The target is a transposable element protein from Penicillium, possibly a single domain of it: MAWWNSSTPGWVENLVPTYTQEIYKFRLELEGEIQILVRHPGHQHIVSQRLTMTARSLRKIKTLASDISVYFPDHPFVTRKRLGFFQTTFPRLCDFIERTLIELSRTLIHDPKSEISIAWQLQDILDSV

The starting design is a 78-residue minibinder: DDDDDESEETRERKRRLRPRLKRIQKFAFYFSDLLYAYYRADSSEERDAINRILDEIFDKYEDDFDNEFTDEDYDLLL

This is the structural model for those sequences.
């Protein structure tokens, strides 16, 4: 059964699949950055640039989560118990992960011996998302 | 820049917070996967099953969710 009707704007109808696709993309990008660090050492500047963009994609992900809670307020999935998650817990986690990834991207540039340590830290993050 | 001079209290607080943060992160992104499954569900039975899974998860991790992270906690773990 669909969440919407014929009067719902197309971008609202696509909020959930778009949100899911952005998370999948984030996971794939992070996995790719880890693989470069492990299998192709010496490309710190390329990986740092990619990781910065991956970190920034969390801004779109948290906005999509907030939009789901705003535009589907009476939807059975968005209960009062779960509303605080969409509005507070998840956006704050996204902010923290973004900040962490940015710090790792800077370390990668400034410490030429950091590749393996950063790959482990990125894998730890990937295991949690 | 007091990282070398951190109190034992601060180190112990970090040690308690990191595992809890990891659990909340894993749930948060699993919750997002369940949202997509709910979106695609073709029957009320499937949607009810997904809601039961979510209710079990919220019950299991109640302590983790009841003790919200402050801005200072997040800054500490960064």
């Amino acid at each position: 059964m669909a969440w919407w009707n014929s009067s719902t704007p197309g971008w609202v109808e696509n909020l959930v699949p778009t949100y899911t696709q952005e998370i999948y993309k984030f996971r794939l990008e992070l996995e790719g950055e880890i693989q470069i660090l492990v299998r192709h050492p010496g490309h710190q500047h390329i990986v740092s640039q990619r990781l910065t963009m991956t970190a920034r994609s969390l801004r779109k992900i948290k906005t999509l989560a907030s939009d789901i809670s705003v535009y589907f307020p009476d939807h059975p999935f968005v209960t009062r118990k779960r509303l605080g998650f969409f509005q507070t817990t998840f956006p704050r986690l996204c902010d923290f992960i973004e900040r962490t990834l940015i710090e790792l991207s800077r370390t990668l540039i400034h410490d030429p011996k950091s590749e393996i340590s950063i790959a482990w830290q990125l894998q730890d993050i990937l295991d949690s998302v | 820049d007091d990282d070398d001079d951190e109190s034992e209290e601060t180190r112990e607080r970090k040690r308690r917070l990191r595992p809890r943060l990891k659990r909340i992160q894993k749930f948060a992104f699993y919750f997002s996967d369940l949202l997509y499954a709910y979106y695609r569900a073709d029957s009320s039975e499937e949607r009810d099953a997904i809601n039961r899974i979510l209710d079990e998860i919220f019950d299991k991790y109640e302590d983790d969710f009841d003790n919200e992270f402050t801005d200072e906690d997040y800054d500490l773990l960064l």

The site is mostly helical. Target F77, F85, F86, F90 and F96 form an aromatic surface, accompanied by charged R27, R82, R92, R99 and D124. The binder lays its long first helix across this site, while its second helix meets target R82 and its third meets target F96. All structures and binding outcomes here are computational estimates, and none has been measured. Each round edits the incumbent, the best design so far.

What happens with D75N in the third helix and L78I at the binder's C-terminus? Predicted affinity is about the same. The salt bridge from position 75 to target R99 becomes a hydrogen bond, and isoleucine still lies against target F96 and R99, though it gives up T100. These conservative edits seem tolerated, but the starting design remains the incumbent.

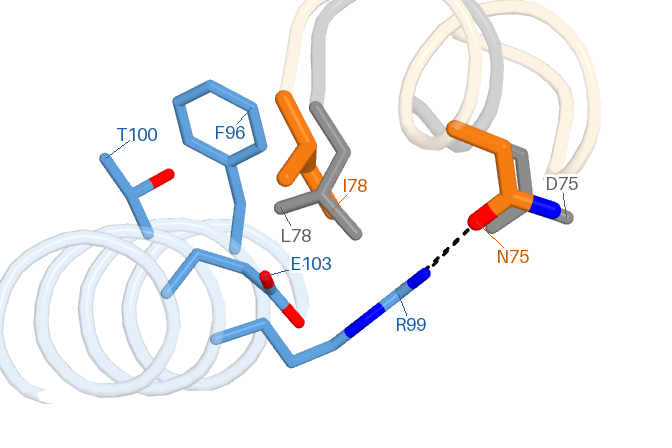
D75N and L78I beside target F96, R99 and T100, with old side chains gray, new ones orange and target residues blue. Here and below, any dashes link polar atoms that lie close in one sampled model; the text goes by what most predictions agree on, which may be fewer bonds.

How does the first helix respond to Q25D and D33Y? Computed binding goes down sharply. Aspartate 25 keeps target L93 but trades I97 for S128, and tyrosine 33 only grazes target R27, formerly a salt bridge partner. Binder K26 also loses its backbone hydrogen bond to target S128. Both the lost polar links and a charge beside nonpolar residues could contribute.

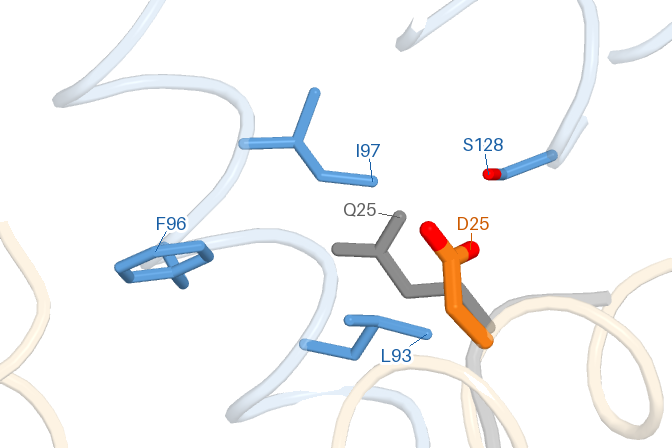
Q25D among target L93, F96, I97 and S128.

What about F29L and F31Y, midway along that helix? The pair brings a large predicted loss. Binder F29 nestles among target I23, F90, I97 and V129, whereas leucine reaches only V129. Tyrosine 31 keeps the old ring's neighbors and adds target R82, so suspicion falls on the poorer filling at position 29.

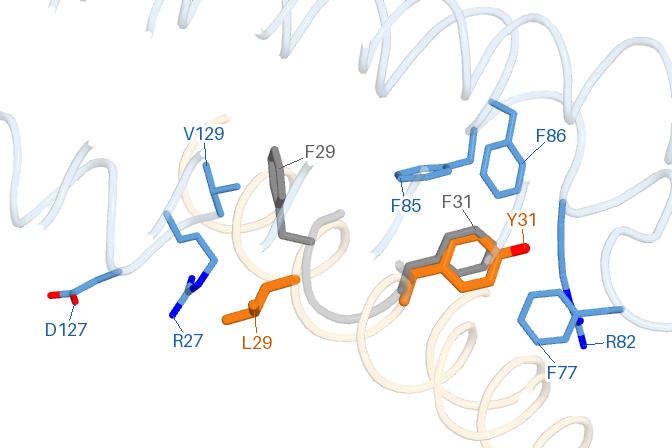
F29L and F31Y with target F77, R82, F85, F86 and V129.

Do F31E, D33L and L35F suit the first helix? Together they are expected to hurt badly. Glutamate 31 retains target F85 but loses F77 and F86, and leucine 33 cannot pair with target R27. Phenylalanine 35 adds target I68 and F86, apparently too little to offset a broken salt bridge and a charge on an aromatic patch.

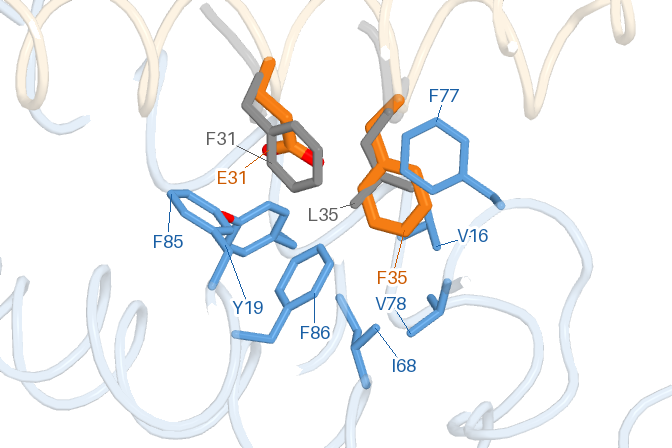
L35F and F31E near target Y19, I68, F77, F85 and F86.

What follows from A28W in the first helix and L78E at the tail? Predicted affinity is much lower. Where alanine rests on target F85 and F90, tryptophan reaches I23, I97 and V129 and hydrogen bonds to Y19. Binder F29 meanwhile loses target F90 and I97, suggesting that the two rings compete for space. Glutamate 78 gains a salt bridge to target R99 but leaves T100.

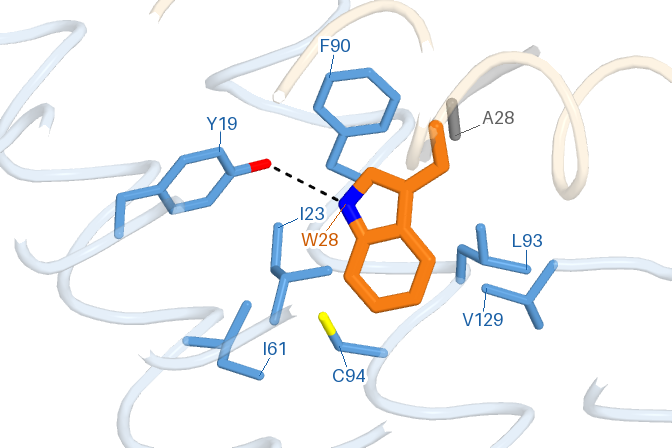
A28W amid target Y19, I23, F90, L93, C94 and V129.

How do the first-helix edits K22L, F29V and L35Y fare? The predicted effect is strongly negative. The binder cannot be placed reliably, so only the old contacts offer clues. Leucine cannot reproduce the salt bridge from binder K22 to target D124, and valine is probably too short to fill the space around position 29.

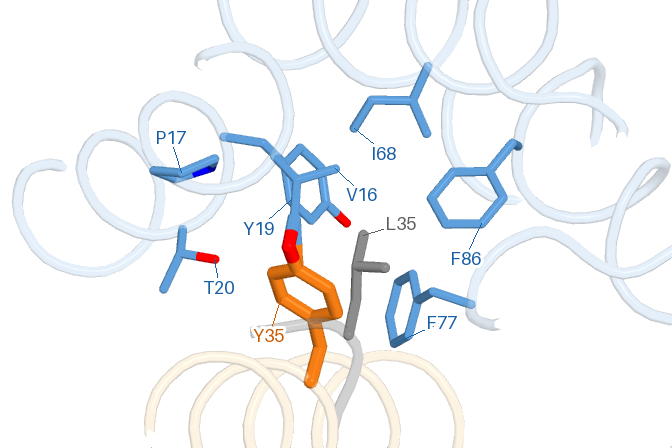
L35Y with target V16, Y19, I68, F77 and F86.

And if the same helix takes A28L, Y38R and Y39F? Computed binding falls steeply, and the modelled arrangement is too uncertain to interpret. Leucine may crowd the alanine's spot beside target F85 and F90, while arginine removes a ring that lay against target W3, H75 and F77. No single edit can be blamed.

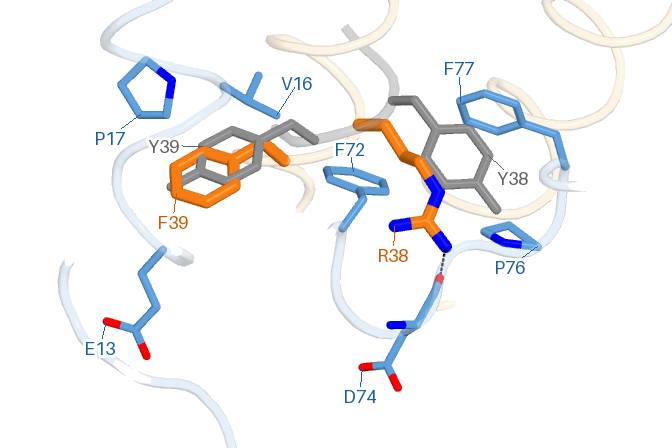
Y39F and Y38R near target E13, V16, P17 and F77.

Where do L34S, Y36Q and Y38L, late in the first helix, lead? Predicted affinity hardly moves, and the incumbent stays. Binder L34 only brushes target F77, so serine has little to lose. Glutamine 36 gives up target P17 but hydrogen bonds to T20, and leucine 38 still meets target W3 and F77. These substitutes may make up for the missing rings.

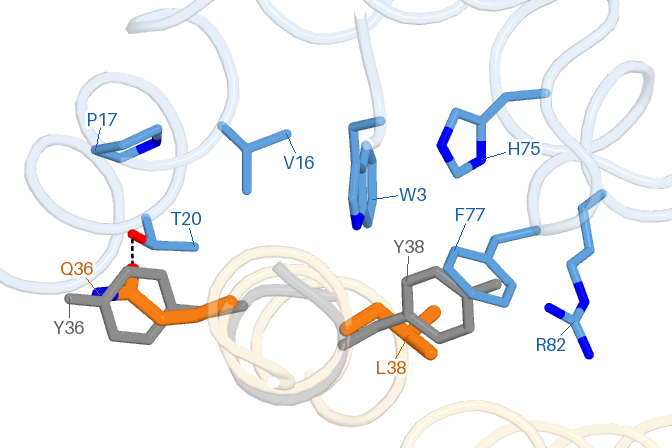
Y38L and Y36Q beside target W3, P17, T20, H75 and F77.

What if F29L comes with F69W and T70W, in the loop before the third helix? The result is a large predicted loss, with no dependable model of the complex. In the incumbent, these loop residues offer a backbone hydrogen bond and a glancing touch to target R92. The tryptophans may fit poorly, but removing the ring at binder position 29 is again a plausible cause.

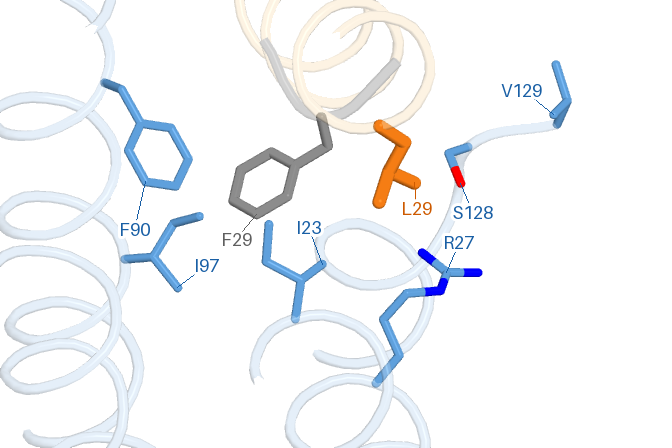
F29L with target I23, F90, I97 and V129.

What comes of D33E and Y39L in the first helix, plus N51G in the second? They are expected to hurt. Glutamate 33 keeps the charge yet loses the salt bridge to target R27, so length seems to matter. Leucine 39 leaves target W4, V16 and P17, keeping W3 and adding F72. Glycine 51 forfeits a hydrogen bond to target R82 and may loosen its helix.

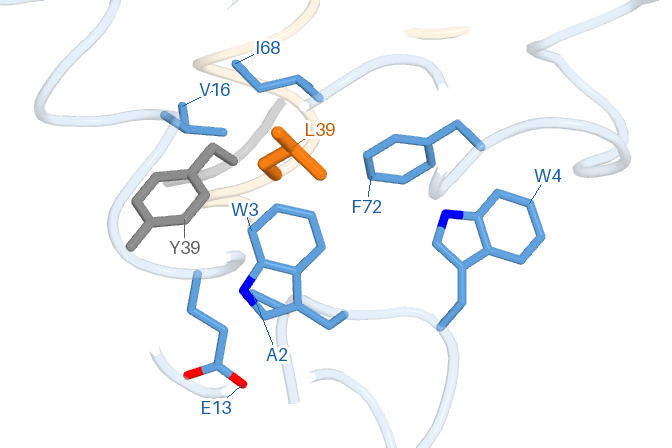
Y39L among target W3, W4, V16 and F72.

How does the design take Q25H in the first helix and T70Y in the loop? Predicted affinity is lower. Histidine keeps target L93 and I97 and adds I125 and S128, while tyrosine, like threonine, only skims target R92. Binder K26 loses its backbone hydrogen bond to target S128, which may outweigh the added packing.

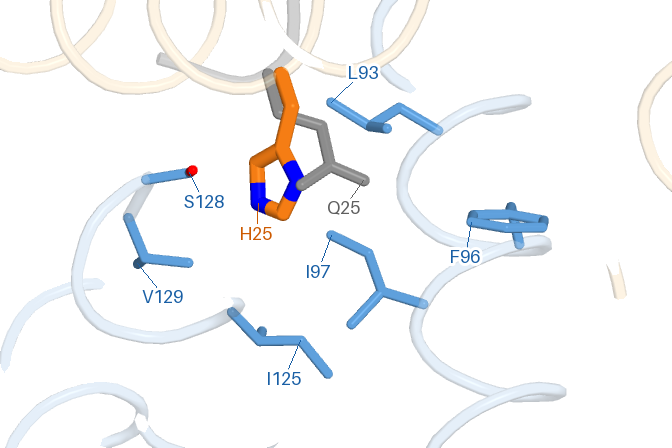
Q25H beside target L93, I97, I125 and S128.

What do I50Q in the second helix and L77F and L78G at the tail do? Computed binding drops a long way. Position 50 has little contact to lose, and phenylalanine 77 stays on target F96. Glycine, however, has no side chain to cover target F96, R99 and T100 as binder L78 does, making it the likeliest cause.

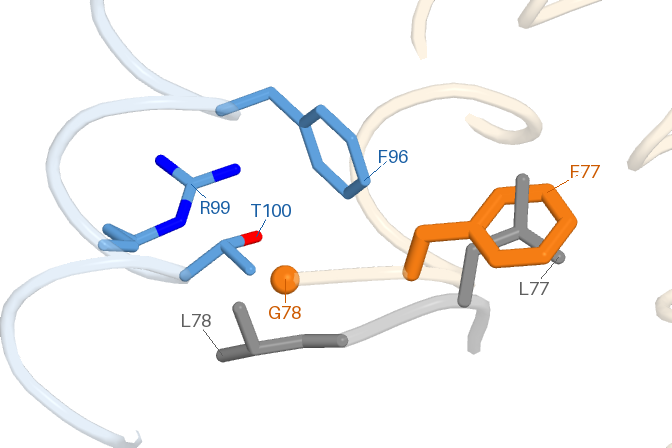
L78G and L77F against target F96, R99 and T100.

What is the effect of L21A and Y39H, far apart on the first helix? It is a predicted loss. Alanine no longer reaches target F96, and histidine retains target V16 and P17 but loses W3 and W4. Each edit gives up nonpolar contact, so either could be responsible.

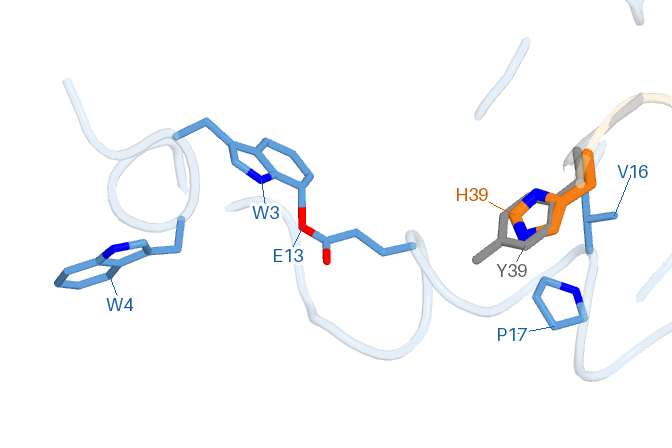
Y39H with target W3, W4, V16 and P17.

How does a round with F29E and L34Y in the first helix and F69N in the loop turn out? Predicted affinity is far lower. Glutamate 29 lies by target S128 and V129, abandoning I23, F90 and I97, probably because burying a charge there is costly. Tyrosine 34 finds no lasting partner, and position 69 loses its backbone hydrogen bond to target R92.

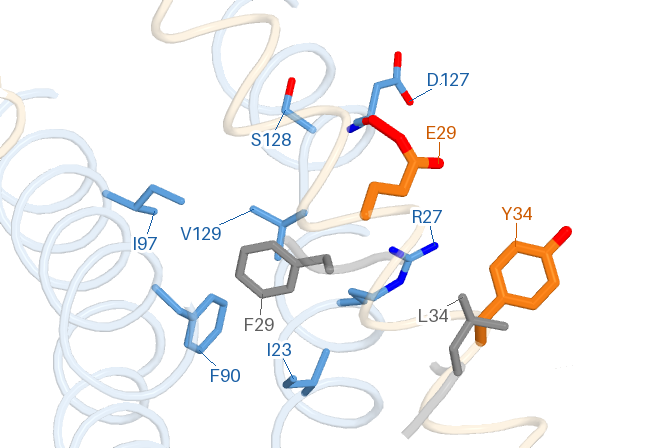
F29E and L34Y shown with target I23, F90, I97, S128 and V129.

And F29L paired with the terminal edit L78E? This is expected to hurt greatly. No trustworthy placement emerges, so new contacts cannot explain it. Both original residues supply hydrophobic packing, and every round replacing binder F29 has fared very poorly, although always alongside other edits.

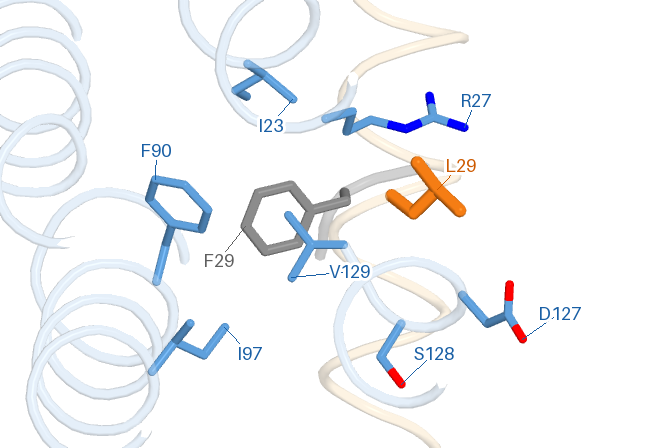
F29L near target I23, R27, F90, I97 and V129.

What about one edit in each helix, K22N, F58A and D71W? Computed binding goes down. Asparagine 22 loses the salt bridge to target D124, and tryptophan 71 replaces the one to target R92 with packing against R92 and D95. Alanine 58 still touches target R82, but offers less surface than phenylalanine. The lost charge pairs are a reasonable explanation.

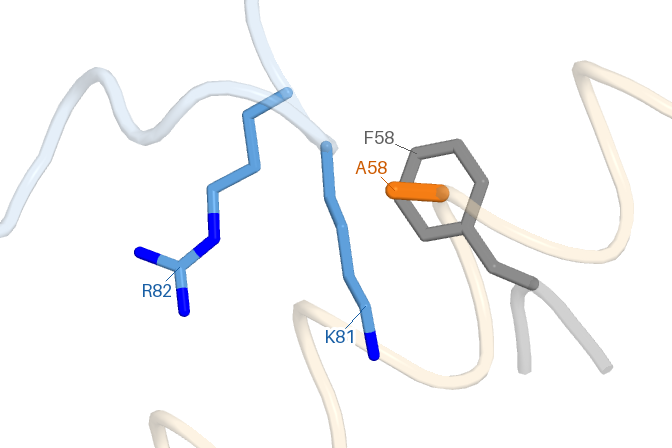
F58A beside target K81 and R82, with the old binder laid onto the new pose.

What do A28S and F31Y do in the middle of the first helix? They bring a predicted gain, and both carry forward in a new incumbent. Serine is small enough to keep alanine's place against target F85 and F90. Tyrosine retains target F77, F85 and F86, adds R82, and hydrogen bonds to the backbone of F77. That bond may explain the gain, though neither edit is tested alone. The earlier loss with F31Y now points more firmly to its companion, F29L.

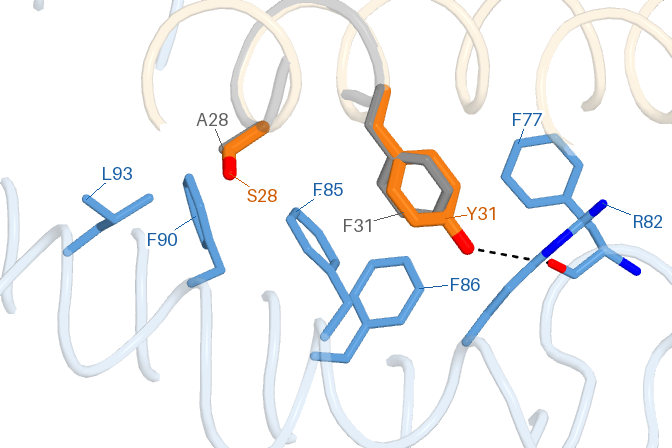
F31Y and A28S among target F77, R82, F85, F86 and F90.

How does this incumbent respond to E8P and R20K in the first helix and N51L in the second? The predicted effect is neutral, so the edits are dropped. Positions 8 and 20 have no stable contact before or after. Leucine 51 exchanges hydrogen bonding to target R82 for packing against P76, F77 and R80, while binder D55 loses its salt bridge to target R82. The nonpolar gains and polar losses may cancel.

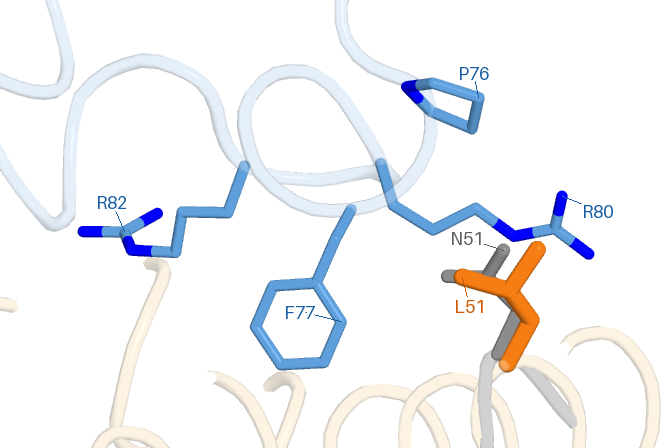
N51L with target P76, F77, R80 and R82.

What happens with S32N, L54A and D73E, in the first, second and third helices? Predicted affinity is higher, and this design becomes the incumbent. Asparagine 32 preserves the hydrogen bond to target Y19 and extends to I23 and F85. Alanine 54 leaves target R82 but keeps F77, which binder L34 and I50 now also press against. Position 73 still has no steady partner. A snugger fit around target Y19 and F77 may be the reason, even though binder Q25 loses target I97 and S128.

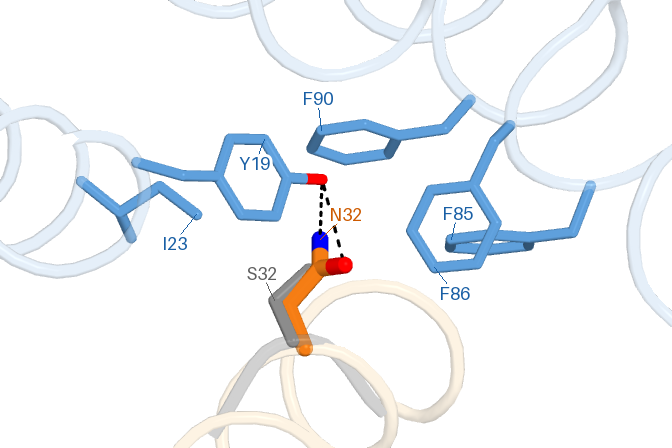
S32N beside target Y19, I23, F85, F86 and F90.

That design is the best overall, with predicted binding far above the start, and it carries A28S, F31Y, S32N, L54A and D73E: DDDDDESEETRERKRRLRPRLKRIQKFSFYYNDLLYAYYRADSSEERDAINRIADEIFDKYEDDFDNEFTDEEYDLLL

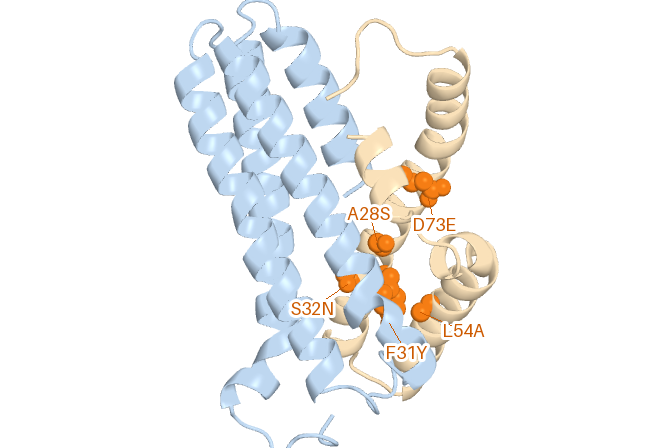
The whole final complex, with the target pale blue, the binder pale orange and side chains that differ from the start as orange spheres.

For this target, the predictions favor a first helix that fits rings and small residues closely into the aromatic surface, although grouped edits make each preference an inference. On the binder, they favor phenylalanine at 29 against target I23, F90, I97 and V129, and a ring at 31, with tyrosine able to bond to the target's F77 backbone. Binder position 28 suits a small residue, and 32 a compact polar one that bonds to target Y19. Binder L21, L35 and Y39 are worth keeping, as is leucine or isoleucine at 78, while 34, 36 and 38 appear more forgiving.

Around that core, the predictions favor salt bridges from binder K22, D33 and D71 to target D124, R27 and R92, respectively. They argue against shrinking binder position 29, adding bulk at 28, putting acids at 25, 29 or 31, and stripping the side chain from 78. Extra contacts from a larger residue seem to be of little use when they displace good ones nearby.